# Substitutions in a minibinder against a Spo0A C-terminal domain protein

The target was a protein from unclassified Bacillota that contains a C-terminal domain of the sporulation initiation factor Spo0A.

Target sequence: MQLSDILFRLGIYRIYQCHDYVFTTVTLACQDPELLQALSRRLYPAAAVQCQCTPIAVSRGIRNAVSRAWRLNPSLFSVIAGHPVLTPPTPREFLCMVCNYLWAQETRASAPTTSAL

Starting binder, 73 residues: MSPFERLLKAKLEAVEASGHEELIREFRKLAKGYRELYEDIVASGLHVEEEIEELTALLEYAYGQIMKKIAAS

The site combined nonpolar target residues, including P45, P55, I56 and P88, with the arginines R60, R63 and R92. The binder faced it with helices 2 and 3 and the loop between them.

All structures and binding outcomes here were predicted computationally, not measured. Each variant was built on and compared with the reference, the best design up to that point.

## Variant 1: M1->P

Binder M1, at the N-terminus, had no lasting contact with the target. M1->P was predicted to be neutral for binding and was not kept. Proline made no steady contact either, which probably explains the indifference.

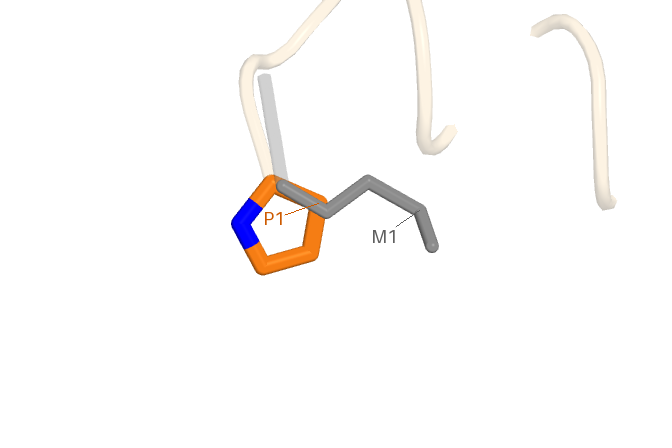
M1->P, with the old side chain gray and the new one orange; target residues, blue in the close-ups, are too distant to appear here. Dashes in these pictures mark polar contacts in a single prediction; the text follows the consensus of the predictions, so the two can differ.

## Variant 2: L58->R

Binder L58, in helix 3, rested against target S40, P55 and I56. According to the structural model, L58->R greatly decreased binding, and it was discarded. No reliable pose emerged. A long, charged side chain probably could not replace leucine on this largely nonpolar patch.

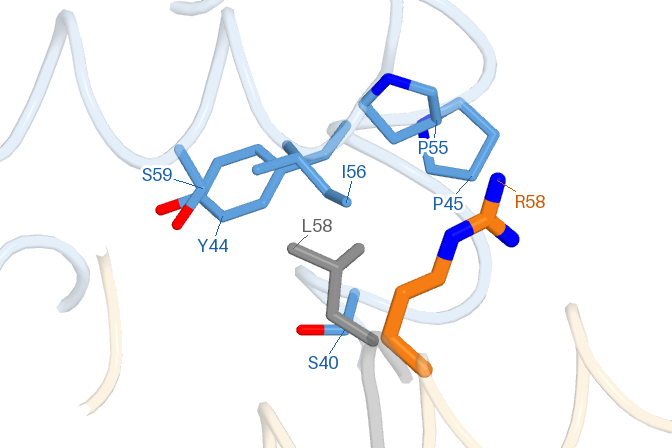
L58->R with target S40, Y44, P45, P55, I56 and S59.

## Variant 3: E51->Q

Binder E51, in helix 3, formed a salt bridge with target R63. The binder bearing E51->Q was predicted to stick far worse than the reference, which stayed in place. The model could not dock it with confidence. Glutamine has nearly the shape of glutamate but no charge, suggesting that the charge mattered.

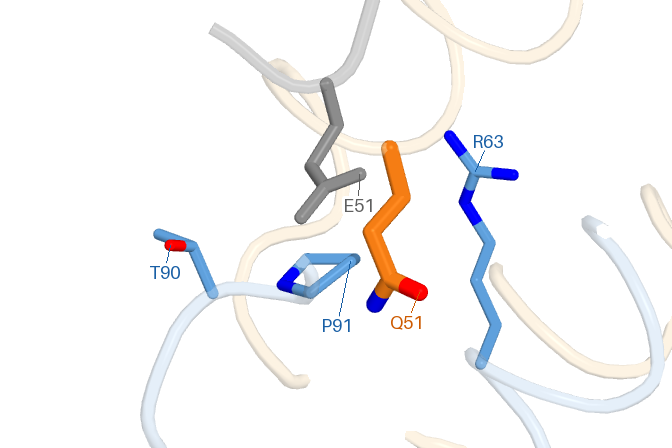
E51->Q with target R63, T90 and P91.

## Variant 4: L37->H

Binder L37, in helix 2, lay against target I56 and R60. The L37->H binder was a stronger predicted hit and became the reference. Histidine kept those contacts, reached R63 and hydrogen-bonded to target S59. Its flat ring can both pack and hydrogen-bond, which plausibly suited a spot where nonpolar and polar surfaces meet.

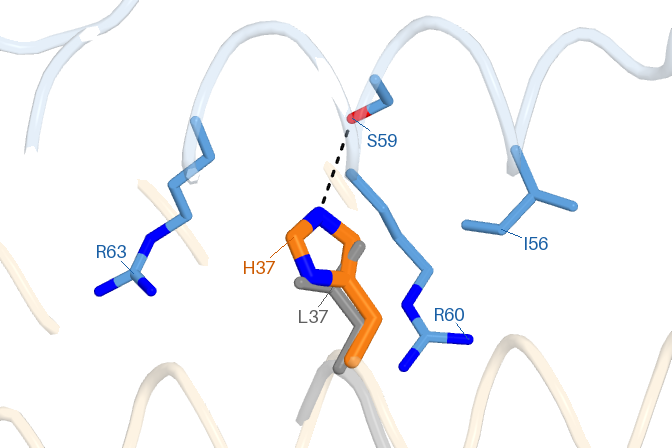
L37->H with target I56, S59, R60 and R63.

## Variant 5: E36->I

Binder E36, in helix 2, made a salt bridge with target R60. With E36->I, the computed affinity fell, and glutamate was retained. Isoleucine only grazed R60, while contacts from binder L30 to target T54 and binder E51 to target P91 disappeared. Losing the charge pair may have loosened the wider interface.

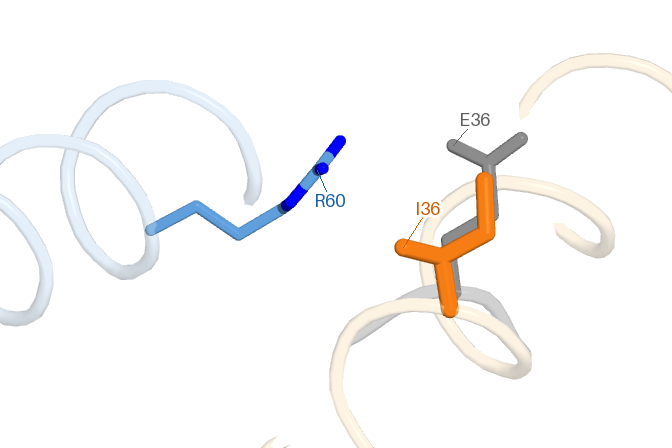
E36->I with target R60.

## Variant 6: H37->T

Binder H37 touched target I56, R60 and R63 and hydrogen-bonded to S59. H37->T was expected to weaken binding sharply, so histidine stayed. Threonine packed against and hydrogen-bonded to R60 alone. Binder D40 lost its salt bridge to R60, and binder E51 traded target P91 for T90. Threonine was probably too short to span the surface that leucine and histidine covered.

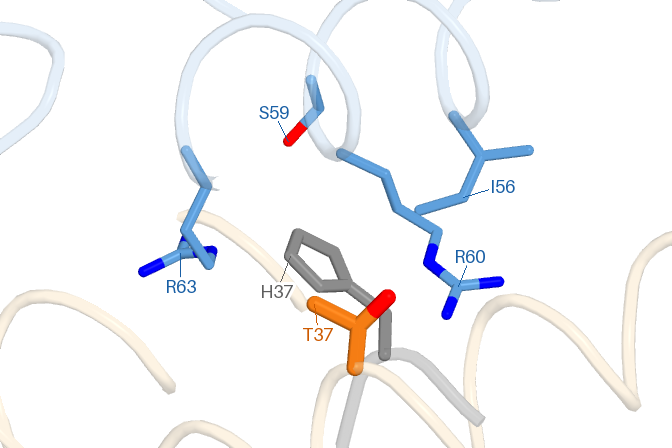
H37->T with target I56, S59, R60 and R63.

## Variant 7: I41->V

Binder I41, in helix 2, leaned on target R63. I41->V was predicted to be strongly unfavorable for binding and was dropped. Valine still touched R63, so the contacts did not explain the loss. With one carbon fewer, it may have packed less snugly.

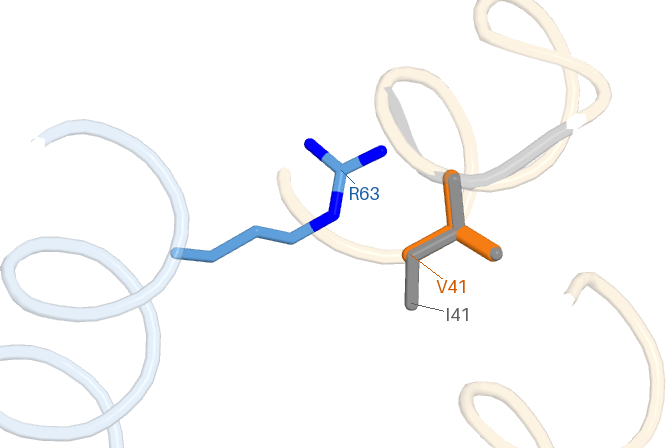
I41->V with target R63.

## Variant 8: L58->T

In this reference, binder L58 contacted target S40, Y44, P55 and I56. According to the structural model, L58->T decreased binding severely, and leucine remained. No dependable complex was obtained. Since both a small polar residue and a long charged one fared badly, the patch appeared to need leucine's nonpolar bulk.

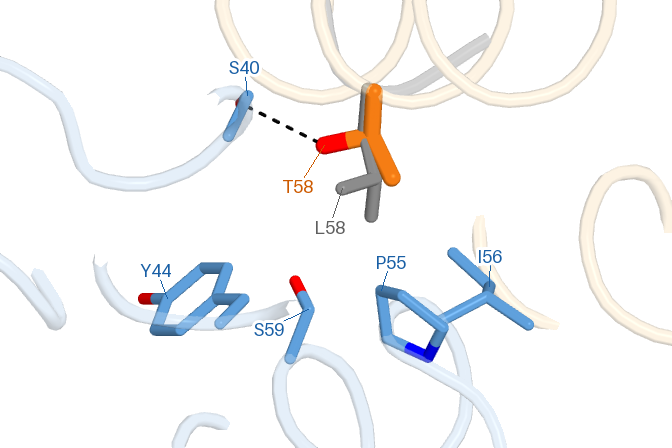
L58->T with target S40, Y44, P55, I56 and S59.

## Variant 9: E54->K

Binder E54, in helix 3, hydrogen-bonded to target S40 through both backbone and side chain, and formed a salt bridge with R92. The binder bearing E54->K was modelled as sticking much worse than the reference and was set aside. Its placement on the target was uncertain. Reversing the charge likely turned attraction to R92 into repulsion.

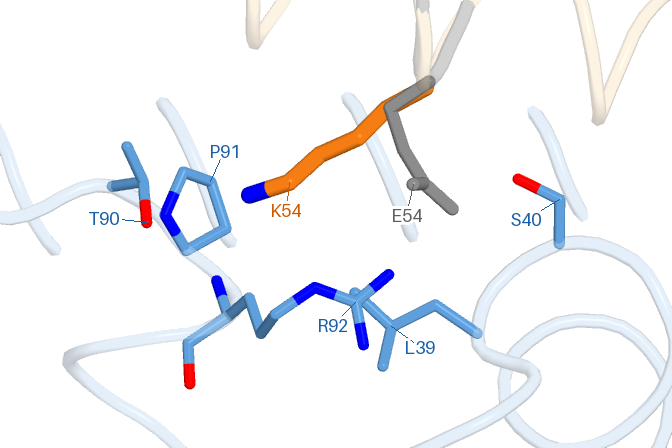
E54->K laid onto the earlier design's pose, with target L39, S40, T90, P91 and R92.

## Variant 10: E54->D

The next substitution also replaced binder E54, the partner of target S40 and R92. The E54->D binder was a comparable predicted hit, leaving the reference unchanged. Aspartate kept the salt bridge and the backbone hydrogen bond but lost the side-chain bond to S40. Elsewhere, binder H37 gained packing on target S59, and binder E51 shifted its packing from target P91 to R63. Taken with the lysine result, this suggested that negative charge mattered more than length.

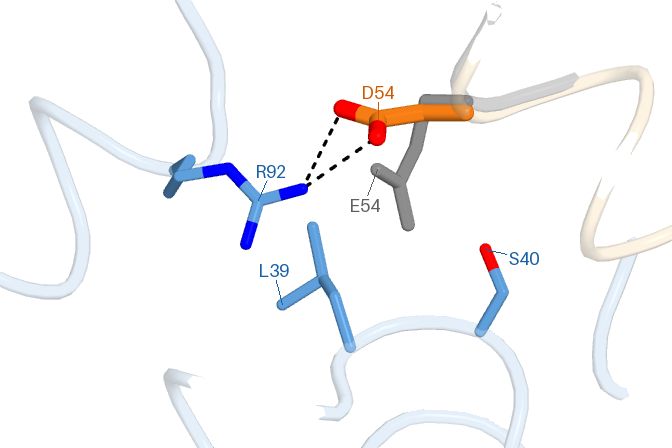
E54->D with target L39, S40 and R92.

## Variant 11: L46->S

Binder L46, in the loop between helices 2 and 3, sat against target P88. With L46->S, the predicted affinity fell steeply, and the variant was abandoned. Serine scarcely reached P88, and binder E51 lost contact with target P91. The proline ring probably needed a larger, nonpolar partner.

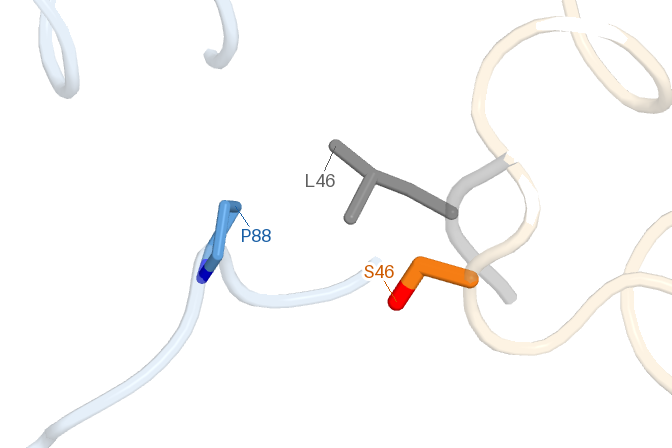
L46->S with target P88.

## Variant 12: E50->Y

Binder E50, in helix 3, lay near the like-charged target E93. E50->Y was expected to weaken binding considerably and was not adopted. Tyrosine removed that charge pairing, packed on target T90 and hydrogen-bonded to R92. These apparently helpful changes left the result unexplained.

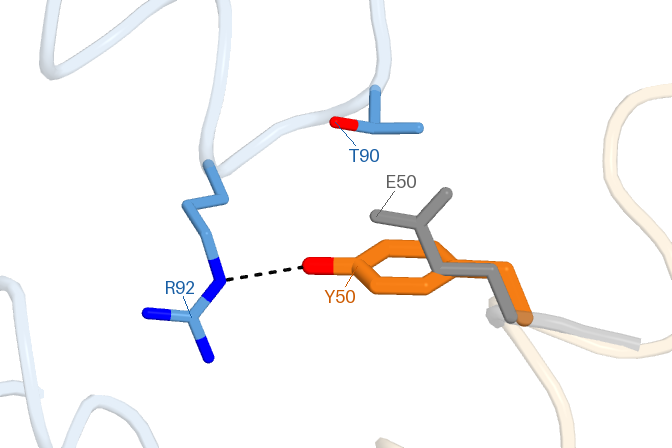
E50->Y with target T90 and R92.

## Variant 13: E51->W

Binder E51 paired with target R63 and, in this reference, also touched P91. E51->W was computed to be highly unfavorable for binding, so glutamate stayed. The model found no convincing arrangement for the complex. Tryptophan's bulk may have interfered, but the loss of negative charge, shared with glutamine, was the simpler explanation.

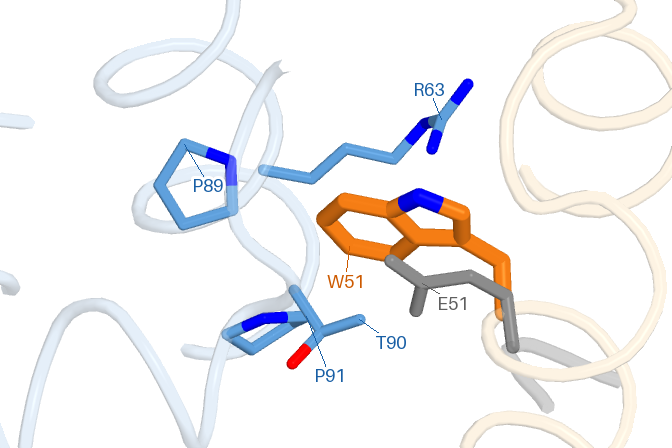
E51->W with target R63, P89, T90 and P91.

## Variant 14: Y34->F

Binder Y34, in helix 2, packed against target I56. According to the structural model, Y34->F increased binding, and this variant became the reference, carrying H37 with it. Phenylalanine kept the I56 contact, and binder H37 gained packing on target S59. Removing the hydroxyl may have suited the nonpolar I56, although the contacts changed too little to settle the cause.

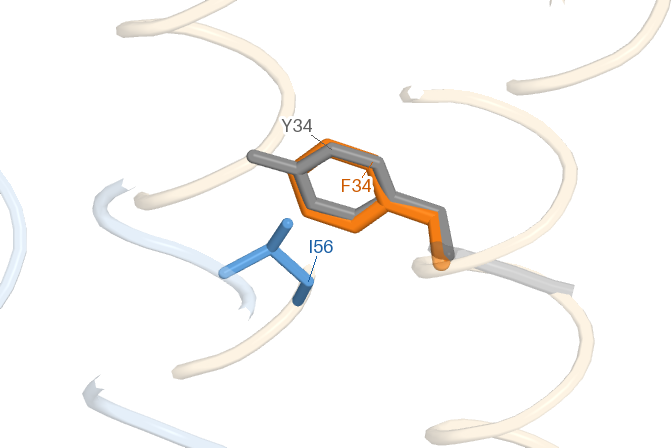
Y34->F with target I56.

## Variant 15: L55->F

Binder L55, in helix 3, only brushed target I56. The binder bearing L55->F was predicted to stick far less well than the reference and was discarded. Phenylalanine did pack on I56, but binder H37 lost both its hydrogen bond and its packing with target S59. The larger ring may have pushed the neighboring interface out of alignment.

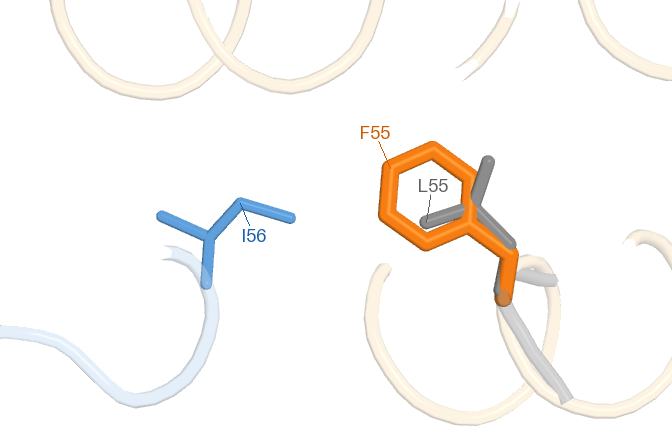
L55->F with target I56.

## Variant 16: R35->Q

Binder R35, in helix 2, made no persistent contact with the target. The R35->Q binder was predicted to be a hit on par with the reference, and arginine was kept. Glutamine also stayed clear of the target, so the position probably contributed little to the interface.

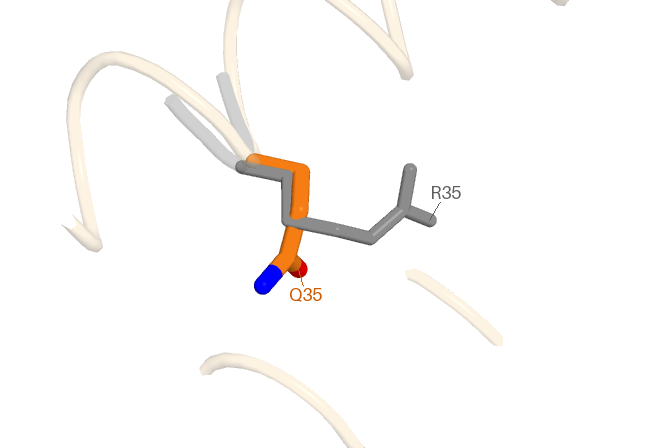
R35->Q, with no target residue near enough to be drawn.

## Variant 17: G33->D

Binder G33, in helix 2, was in only marginal contact with target I56 and R60. With G33->D, the modelled affinity rose, and the variant became the reference. Aspartate packed on I56 and formed a salt bridge with R60. It probably filled space that glycine had left empty while adding a complementary charge.

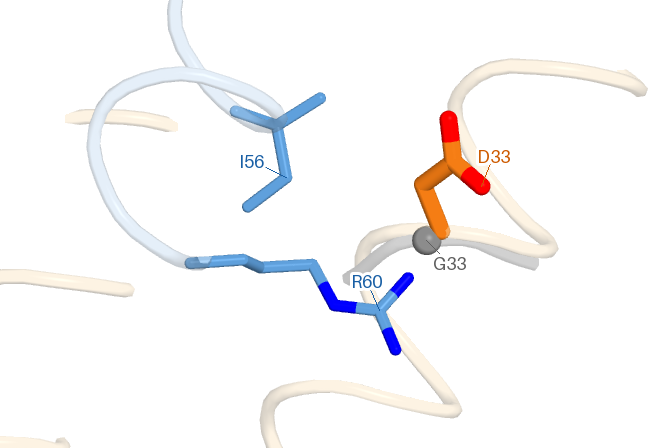
G33->D with target I56 and R60.

## The resulting design

The best design overall carried G33->D/Y34->F/L37->H, all in helix 2. It was predicted to bind far better than the starting design, with a confidently modelled interface.

Final sequence: MSPFERLLKAKLEAVEASGHEELIREFRKLAKDFREHYEDIVASGLHVEEEIEELTALLEYAYGQIMKKIAAS

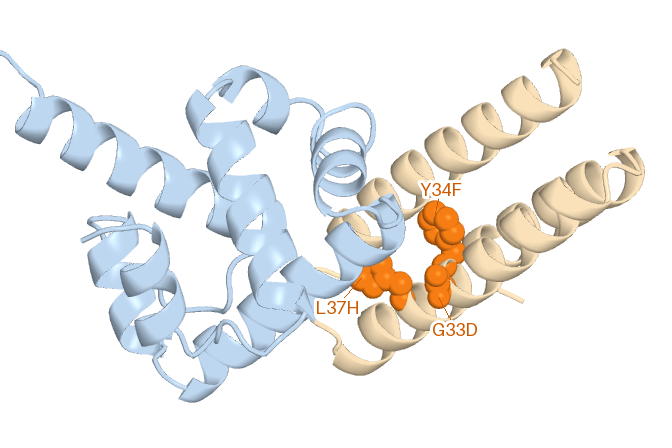
The whole final complex, with the target pale blue, the binder pale orange and the side chains that differ from the start as orange spheres.

## What this target wants from a binder

The predictions favored acidic side chains facing the target's arginines. Binder D33, E36 and D40 paired with target R60, binder E51 with R63, and binder position 54 with R92. Either glutamate or aspartate served at 54.

They also favored nonpolar side chains of the appropriate size: binder L58 on the patch formed by target S40, Y44, P55 and I56, F34 on I56, I41 on R63 and L46 on P88. At binder position 37, histidine did best of the residues tried, combining broad packing with a hydrogen bond to target S59. Binder L30, S44, H47 and Y61 also contacted the target but, like D40, were never varied.

The predictions argued against losing the negative charge at binder positions 36, 51 or 54, placing a polar or charged residue at 58, and shrinking the side chains at 37, 41 or 46. They also disfavored aromatic rings at 50 and 55, where new contacts came with much weaker predicted binding.